# Fitting an antibody Fv to a bacterial DUF7455 domain

The site on this bacterial DUF7455 domain-containing protein posed a mixed chemical problem. Nonpolar side chains on its helix and strands lay beside loops bearing acidic and hydroxyl groups. A binder had to cover the former while leaving the latter either in water or paired with suitable partners.

Target sequence: MVSVTAVETQELKATDRCDACGAQAYVRVTMESGELLFCGHHARANESALREVAVDWDDQTDRIK

Starting Fv: VH: EVQLVQSGAEVKKPGESLKISCKGSGYKSRFGYLAWVRQMPGKGLEWMGMIIPEINIIRYSPSFQGQVTISADKSITTAYLQWSSLKASDTAMYYCARLDLSSPIGFPYWGQGTLVTVSS VL: DIVMTQTPLSSPVTLGQPASISCRSSQSVVDSSGNIKLSWLQQRPGQPPRLLIYKVSNRLSGVPDRFSGSGAGTDFTLKISRVEAEDVGVYYCMQDLNGPLTFGGGTKVEIK

This is the structural model for those sequences.
Amino acid sequence: MVSVTAVETQELKATDRCDACGAQAYVRVTMESGELLFCGHHARANESALREVAVDWDDQTDRIK
Amino acid sequence: EVQLVQSGAEVKKPGESLKISCKGSGYKSRFGYLAWVRQMPGKGLEWMGMIIPEINIIRYSPSFQGQVTISADKSITTAYLQWSSLKASDTAMYYCARLDLSSPIGFPYWGQGTLVTVSS
Amino acid sequence: DIVMTQTPLSSPVTLGQPASISCRSSQSVVDSSGNIKLSWLQQRPGQPPRLLIYKVSNRLSGVPDRFSGSGAGTDFTLKISRVEAEDVGVYYCMQDLNGPLTFGGGTKVEIK
Repeated sequence: MVSVTAVETQELKATDRCDACGAQAYVRVTMESGELLFCGHHARANESALREVAVDWDDQTDRIK
Repeated sequence: EVQLVQSGAEVKKPGESLKISCKGSGYKSRFGYLAWVRQMPGKGLEWMGMIIPEINIIRYSPSFQGQVTISADKSITTAYLQWSSLKASDTAMYYCARLDLSSPIGFPYWGQGTLVTVSS
Repeated sequence: DIVMTQTPLSSPVTLGQPASISCRSSQSVVDSSGNIKLSWLQQRPGQPPRLLIYKVSNRLSGVPDRFSGSGAGTDFTLKISRVEAEDVGVYYCMQDLNGPLTFGGGTKVEIK
């Protein structure tokens, strides 16, 4: 596992878009190669696959109205 | 070992359709970017777009948006690049390249290339 | 789009002598974790591109140690300490920070 010495939850904003569909993103998935952003739906739909490669899973979906 | 094997060279006429393929094998993770890169004769490399098949993410370069279709068939680990109507300016070498999302290494795997020639 | 500018366009070199290739990005290529997403590719005549170096300075397995990468900010350099005949080809810098990949215009290394 890659150690992150200063992990801060950076708030996802309305300009942060789901990489699968373009809707507002609420989940940030960090991997060795970079990051992907997801809406709640696509994060759940792909969670098992994404967890195989994720080094961090930042779920901010409790901010959905 | 990871390998990307592309479909063979194509000679086409303007207006014809074409679908070329990139078949992968030996992947350590099923989760990766598959990119398509164009190299026109005597020119440099141009990114056309990419796909992550396992989660249906497809992104296009603005220059290629609407000009090609990128797709994949996960069941045979194959990605495709497709034109509905070829132009002479589509004459180029086309490469596929793969980045494994679980790896910090950027695009270590490249296909051998598919030469597409479009002429009257 | 991040524009990658390479110099020189052509680098004729005497066998055994060093070569140095510069690449400048139009903006930062650092991701949110601090990784510098800058790579170097080699394309030998008639062959597909080959990754040499990733994250500025990390050589891929099987790449000879005469290849080294360095850089900070937006300025990056590939050096070949002693050019060999097999090093003839075109070298590209590449950035893969989120969004489109972009490539430098290429530097042709050839033996004079």

H: and L: mark the antibody's heavy and light chains, each numbered sequentially, and unprefixed residues belong to the target. All structures and binding changes were computed predictions, not measurements.

In the starting model, H:Phe31 in CDR-H1 rested on Ala49 and Val53 of the target helix, and H:Arg30 paired with Glu52. In CDR-H2, H:Ile52 met Leu36, H:Ile55 met Asn46, H:Ile57 covered Asp19, Ala20 and Phe38, and H:Arg59 formed a salt bridge with Asp19. In CDR-H3, H:Leu101 lay against Met31, H:Ser102 against Val53 and H:Pro104 against Glu32. Both L:Lys37 and the H:Leu101 backbone hydrogen-bonded to Ser33.

Each mutant was built on the current lead, initially this Fv, and its replacements were kept only if predicted binding improved.

## 1. Mutant H:I57N/H:L99S

When H:I57N/H:L99S was introduced, the predicted complex was about as tight as before. H:Asn57 traded packing on Asp19, Ala20 and Phe38 for a hydrogen bond to the Asp19 backbone, while H:Ser99 stayed marginal. The Glu52 salt bridge and two other packing contacts disappeared, but H:Ile55 now reached Asp19, Ala20 and Leu36, perhaps compensating.

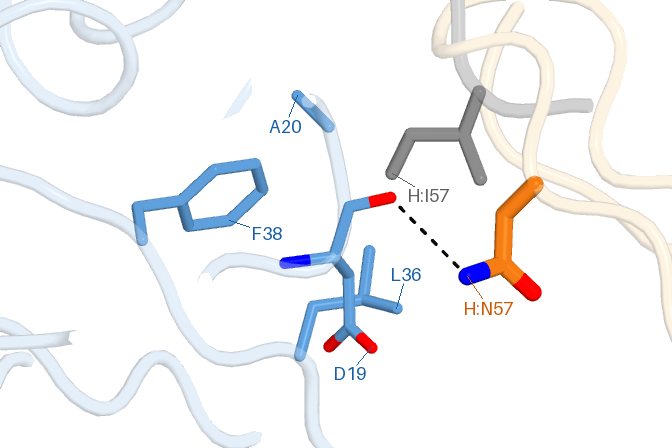
H:I57N near Asp19, Ala20 and Phe38, with the old side chain gray, the new one orange and target residues blue. In every panel, a dashed line is a polar contact in that particular model; only those that persist from model to model count as bonds in the text.

## 2. Mutant H:R30G/H:F31L

H:R30G/H:F31L appeared beneficial to predicted binding. Glycine gave up the Glu52 salt bridge, leucine preserved the nonpolar contact with Ala49 and Val53, and H:Ser103 gained a main-chain hydrogen bond with Ser33. Exposed salt bridges often contribute little, so the exchange may have been favorable. This mutant became the current lead.

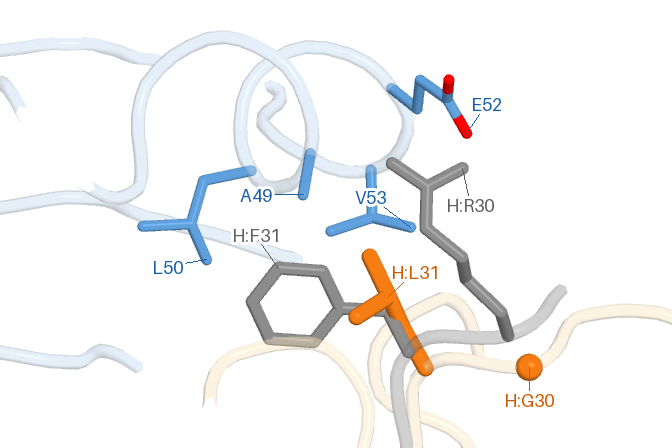
H:R30G/H:F31L beside Ala49, Glu52 and Val53.

## 3. Mutant H:I57V/H:D100H

When introduced into the current lead, H:I57V/H:D100H impaired predicted binding. Valine kept isoleucine's partners, and histidine, like aspartate, only grazed Ser33. The cost seemed indirect: H:Leu31 left Val53, and the hydrogen bonds from H:Ser103 to Ser33 and from L:Ser32 to Glu35 were lost.

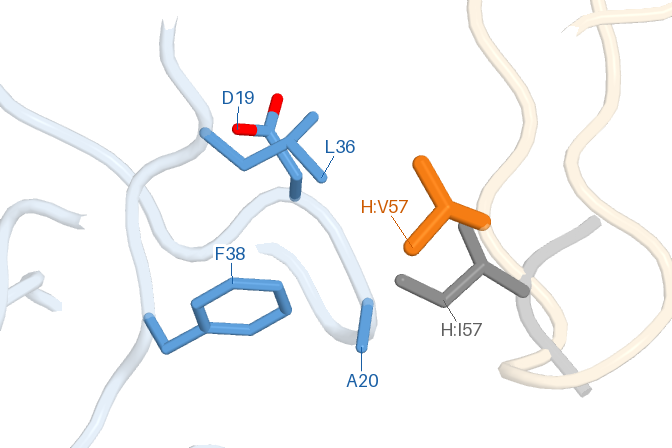
H:I57V beside Asp19, Ala20 and Phe38.

## 4. Mutant H:L31A/H:L101N

With H:L31A/H:L101N, the predicted complex was far weaker. The leucines had covered Ala49, Val53 and Met31 between them. The mutant could not be placed reliably on the target, so its contacts were unknown, but shortening one side chain and making the other polar plausibly stripped this hydrophobic patch of its partners.

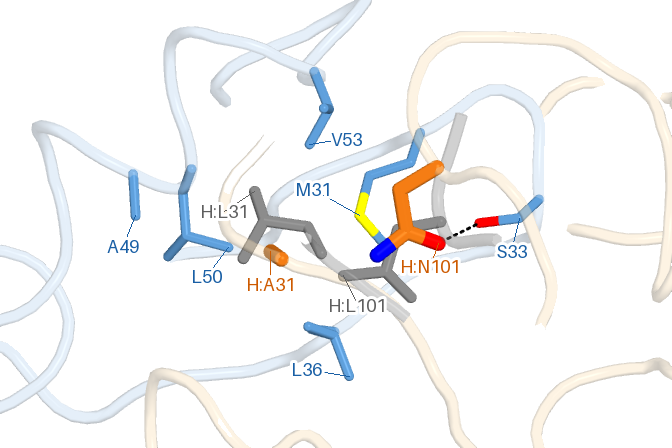
H:L31A/H:L101N with Met31, Ser33, Ala49 and Val53.

## 5. Mutant H:I55L/H:P104K

H:I55L/H:P104K appeared inconsequential for modelled binding. Leucine touched Asn46 and Leu50, as its isomer did in the current lead. H:Lys104 lay against Glu32 as proline had, but formed no salt bridge despite its complementary charge.

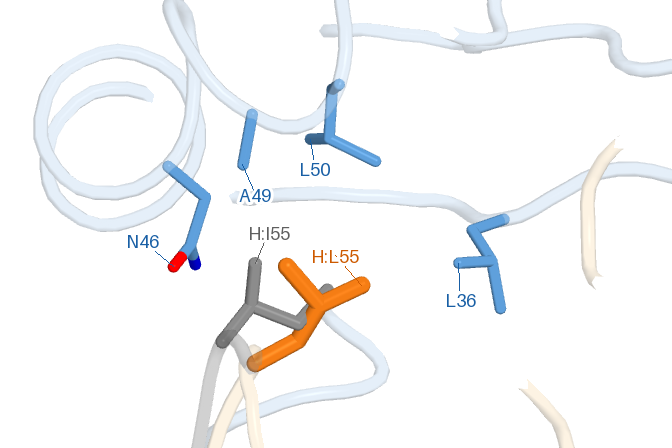
H:I55L beside Asn46 and Leu50.

## 6. Mutant H:G30P/L:S32R

Introducing H:G30P/L:S32R improved predicted binding. In CDR-L1, serine's hydrogen bond to Glu35 gave way to an arginine salt bridge and a hydrogen bond to Gln10, although the new charge lay near Arg28. H:Pro30, like glycine, made no lasting contact. Arginine offered the more direct explanation, but proline may have stiffened its loop. Both were carried forward.

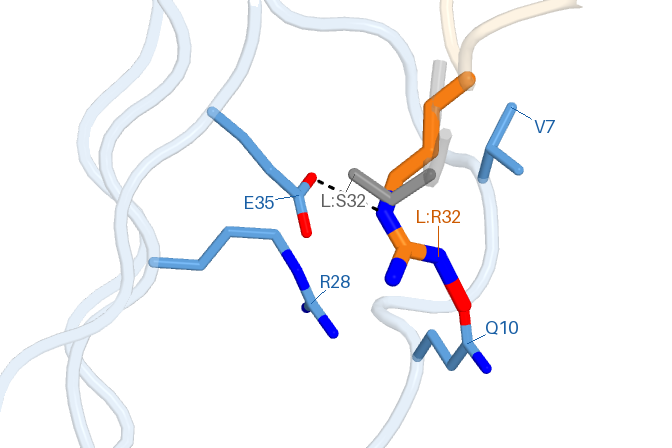
L:S32R among Gln10, Arg28 and Glu35.

## 7. Mutant H:L31I/H:I52A/H:P104L

When H:L31I/H:I52A/H:P104L was introduced, the modelled complex was weaker. H:Ile31 kept Ala49 and Val53 and added Glu52, H:Leu104 still met Glu32, and CDR-H2 gained hydrogen bonds to Asn46. H:Ala52, however, no longer reached Leu36, and uncovering that nonpolar side chain may have outweighed the gains.

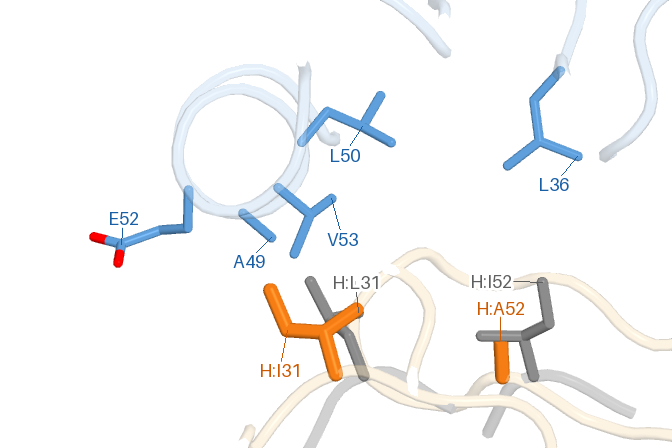
H:L31I/H:I52A with Leu36, Ala49, Glu52 and Val53.

## 8. Mutant H:L101H/L:R32Y/L:N98K

H:L101H/L:R32Y/L:N98K appeared detrimental to predicted binding. Histidine retained leucine's contacts and added hydrogen bonds to Glu32 and Ser33, but H:Ser102 left Val53. Tyrosine lay against Gln10, Arg28 and Glu35 without a salt bridge, and L:Lys98 lost asparagine's faint contact with Glu35. The extra hydrogen bonds evidently did not repay the combined costs.

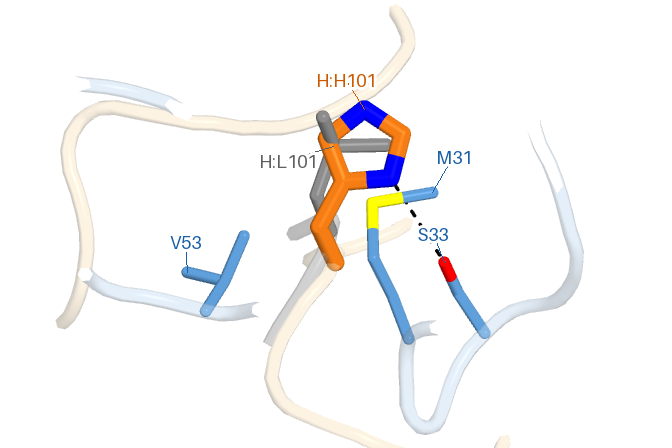
H:L101H beside Met31, Ser33 and Val53.

## 9. Mutant H:L31F/H:L101Q/H:P104A

In the current lead, H:L31F/H:L101Q/H:P104A greatly impaired predicted binding. Phenylalanine added Leu50 to its helix contacts, whereas alanine scarcely reached Glu32 and H:Ser102 lost Val53. Glutamine still touched Met31 and Val53 and hydrogen-bonded to Ser33, but leucine's backbone bonds were gone. Disturbed main-chain pairing was therefore a plausible cause.

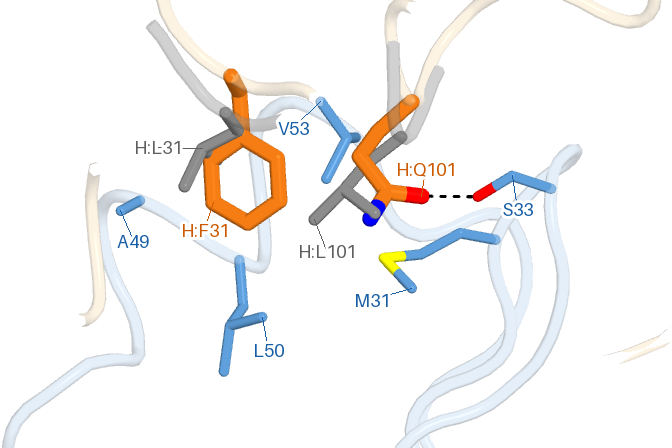
H:L31F/H:L101Q with Met31, Ser33, Leu50 and Val53.

## 10. Mutant H:L31I/H:P104D

With H:L31I/H:P104D, the predicted complex was essentially no different in strength. Isoleucine held Ala49 but not Val53, while H:Ile55 picked up Leu50. Aspartate was tolerated against Glu32 despite their like charges. This tolerance at both positions pointed toward H:I52A as the likeliest liability in mutant 7.

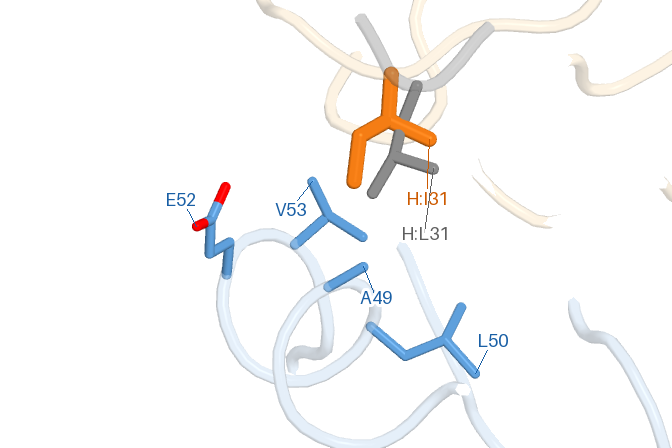
H:L31I beside Ala49 and Val53.

## 11. Mutant H:I55L/H:L99Q/H:D100E

H:I55L/H:L99Q/H:D100E appeared beneficial to computed binding. H:Leu55 reached Leu50 as well as Asn46. H:Gln99 eased away from Ser33, which leucine had contacted, and H:Glu100 remained peripheral. Meanwhile H:Tyr33 settled against the target's Ser33 and hydrogen-bonded to it, possibly because the CDR-H3 replacements made room. All three replacements entered the current lead.

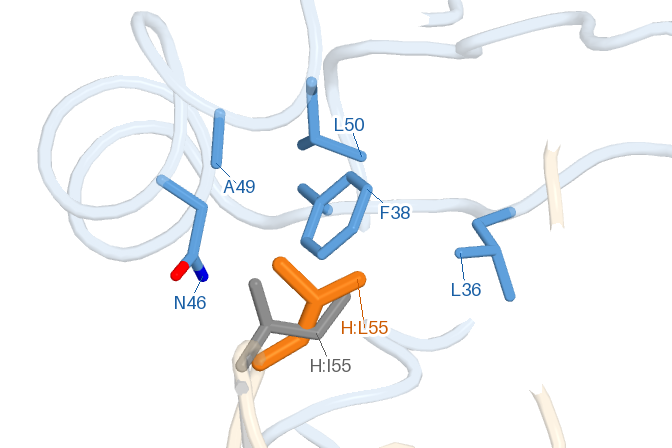
H:I55L with Leu36, Asn46 and Leu50.

## 12. Mutant H:Y33T/H:I52R/H:S102F

When introduced into this binder, H:Y33T/H:I52R/H:S102F severely impaired predicted binding. The original residues had contacted Ser33, Leu36 and Val53, respectively, and no dependable binding geometry emerged without them. Loss of the tyrosine ring, a charge beside Leu36 or crowding at Val53 could each have contributed.

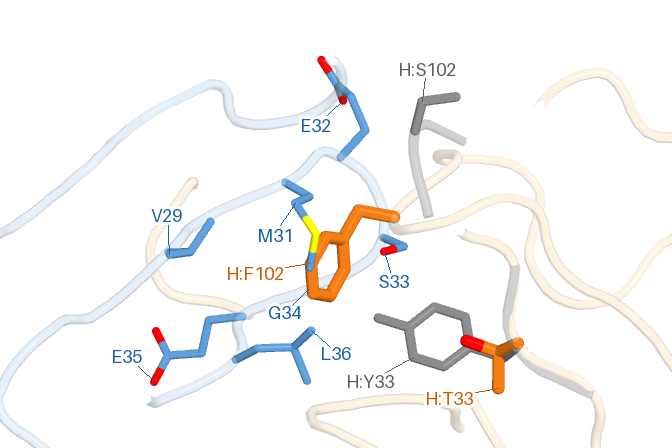
H:Y33T/H:S102F laid onto the earlier design's pose, with Met31, Ser33 and Leu36.

## 13. Mutant H:L31F/H:P104D

When H:L31F/H:P104D was introduced, predicted affinity hardly changed. Phenylalanine kept Ala49 and Val53 and added Glu52, and aspartate again sat against Glu32. Phenylalanine thus seemed acceptable here, which strengthened the case against H:L101Q in mutant 9.

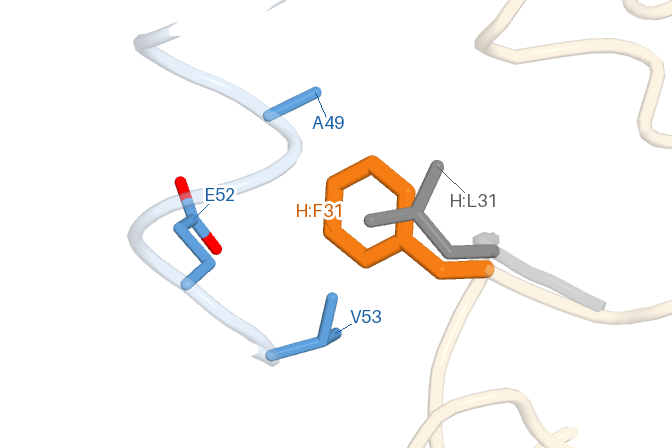
H:L31F beside Ala49, Glu52 and Val53.

## 14. Mutant H:Y33N/H:I52W/H:E54M

H:Y33N/H:I52W/H:E54M appeared highly detrimental to predicted binding. Tryptophan maintained contact with Leu36, and methionine, like glutamate, only brushed Asn46. The short asparagine lost both of tyrosine's interactions with Ser33. That was the most evident explanation, although H:Gln99 moved against Ser33 and tryptophan's bulk might also have mattered.

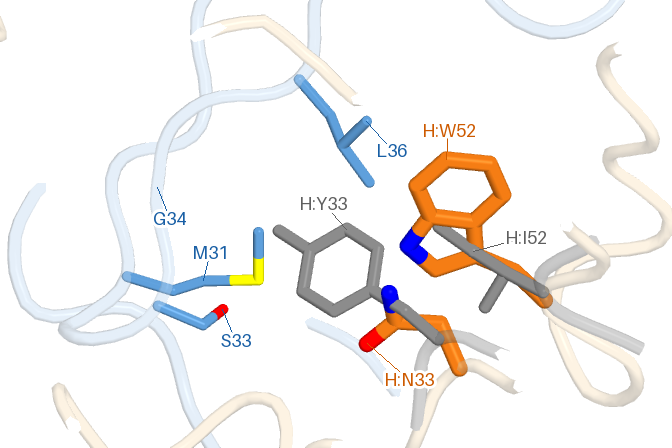
H:Y33N/H:I52W with Ser33, Gly34 and Leu36.

## 15. Mutant H:L55I/L:I36K

Introducing H:L55I/L:I36K had no appreciable effect on modelled binding. H:Ile55 kept Asn46 but released Leu50, and neither residue at L:36 engaged the target. Together with mutant 5, this suggested that the gain in mutant 11 owed more to its CDR-H3 replacements than to H:I55L.

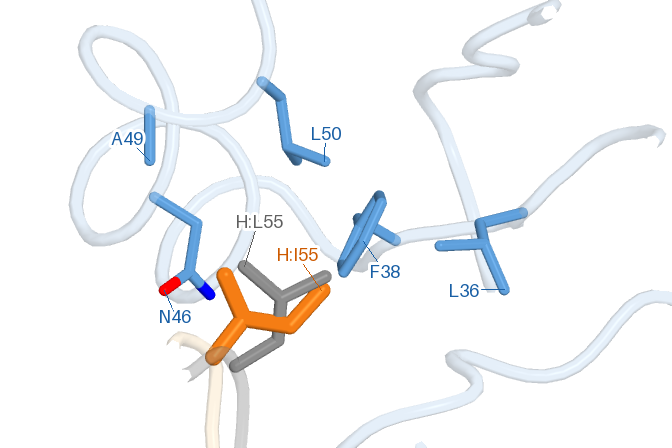
H:L55I beside Asn46 and Leu50.

## 16. Mutant H:L34N/H:E54H/L:I36T

With H:L34N/H:E54H/L:I36T, the complex was predicted to be about equally tight. Positions H:34 and L:36 had no persistent target contact before or after, and histidine skimmed Ala49 where glutamate had skimmed Asn46. H:Ile57 lost Leu36 at little apparent cost. These replacements were probably tolerated because they lay outside the main contact surface.

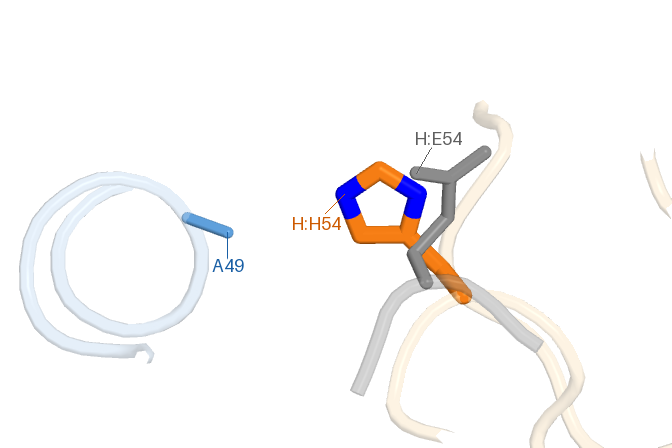
H:E54H beside Ala49.

## 17. Mutant H:L31W/L:R32K/L:K37T

H:L31W/L:R32K/L:K37T appeared strongly detrimental to computed binding. L:Lys32 preserved the Glu35 salt bridge, but L:Thr37 lost the bond to the Ser33 backbone. The antibody shifted, with tryptophan leaving Ala49 for Met31 and Ser33, H:Tyr33 leaving Ser33 for Asp19, and H:Ile52 losing Leu36. The large indole, the missing lysine or both may have displaced it.

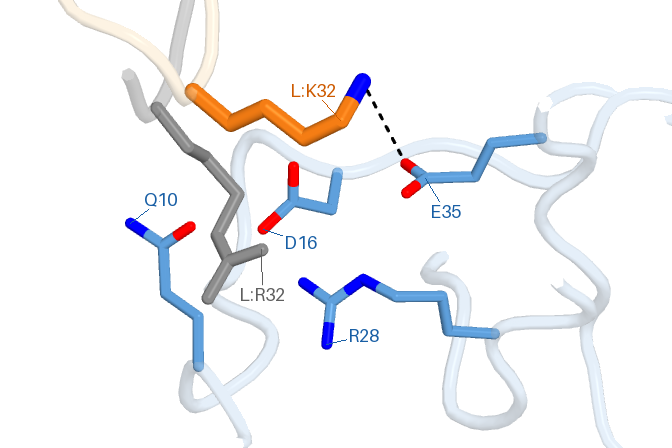
L:R32K near Gln10, Arg28 and Glu35, with the old binder laid onto the new pose.

## 18. Mutant H:Q99F/H:P108G

When introduced into the current lead, H:Q99F/H:P108G sharply impaired predicted binding. Phenylalanine pressed against Ser33, which glutamine had only grazed, and Ser33 lost its interactions with H:Tyr33 and the H:Ser103 backbone. The ring may have crowded out these partners. Position H:108 stayed off the target, though glycine could have loosened CDR-H3.

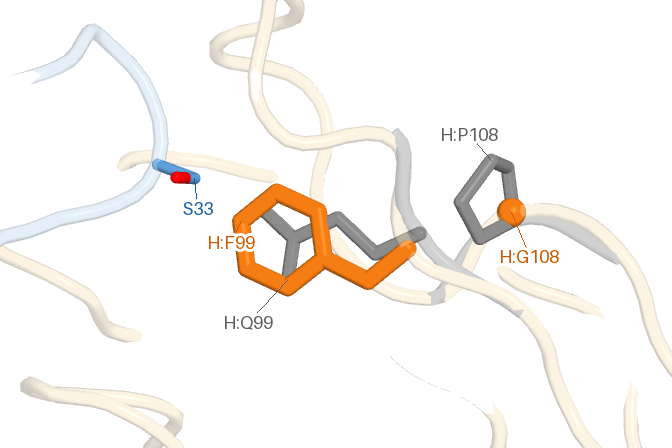
H:Q99F/H:P108G with Ser33.

## What the target asked of a binder

Mutant 11 was the best design overall, with far better predicted binding than the start and a confidently modelled interface. It carried H:R30P/H:F31L/H:I55L/H:L99Q/H:D100E/L:S32R.

Final Fv: VH: EVQLVQSGAEVKKPGESLKISCKGSGYKSPLGYLAWVRQMPGKGLEWMGMIIPELNIIRYSPSFQGQVTISADKSITTAYLQWSSLKASDTAMYYCARQELSSPIGFPYWGQGTLVTVSS VL: DIVMTQTPLSSPVTLGQPASISCRSSQSVVDRSGNIKLSWLQQRPGQPPRLLIYKVSNRLSGVPDRFSGSGAGTDFTLKISRVEAEDVGVYYCMQDLNGPLTFGGGTKVEIK

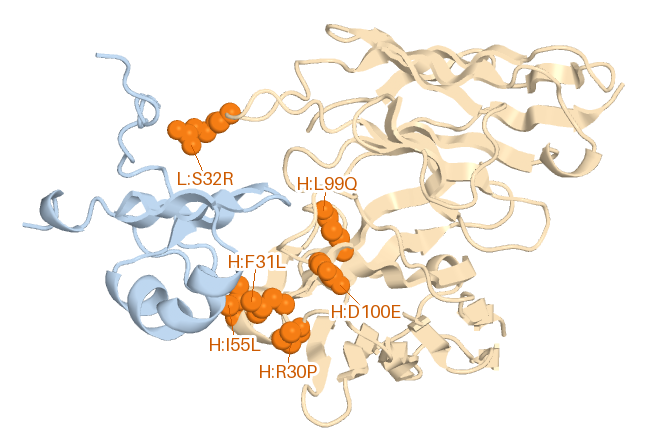
The final complex, with the target pale blue, the binder pale orange and side chains that differ from the start as orange spheres.

The predictions favored a binder that surrounded Ser33 with hydrogen bonds, supplied by the backbones of H:Leu101 and H:Ser103 and by H:Tyr33 and L:Lys37. Around this center they favored nonpolar cover: leucine at H:101 for Met31, isoleucine at H:52 for Leu36, and leucine, isoleucine or phenylalanine at H:31 for the helix. Either leucine or isoleucine served at H:55, while H:Ile57 covered Ala20 and Phe38. Arginines at L:32 and H:59 paired with Glu35 and Asp19, although H:59 was never varied. Position H:104 tolerated either charge.

The predictions disfavored mutants with polar replacements at H:101, short side chains at H:33, H:52 or L:37, alanine or tryptophan at H:31, or phenylalanine at H:99 or H:102. Because these replacements all came in combinations, their individual costs remained inferences. Overall, added contacts did not rescue predicted binding when the network around Ser33 was broken.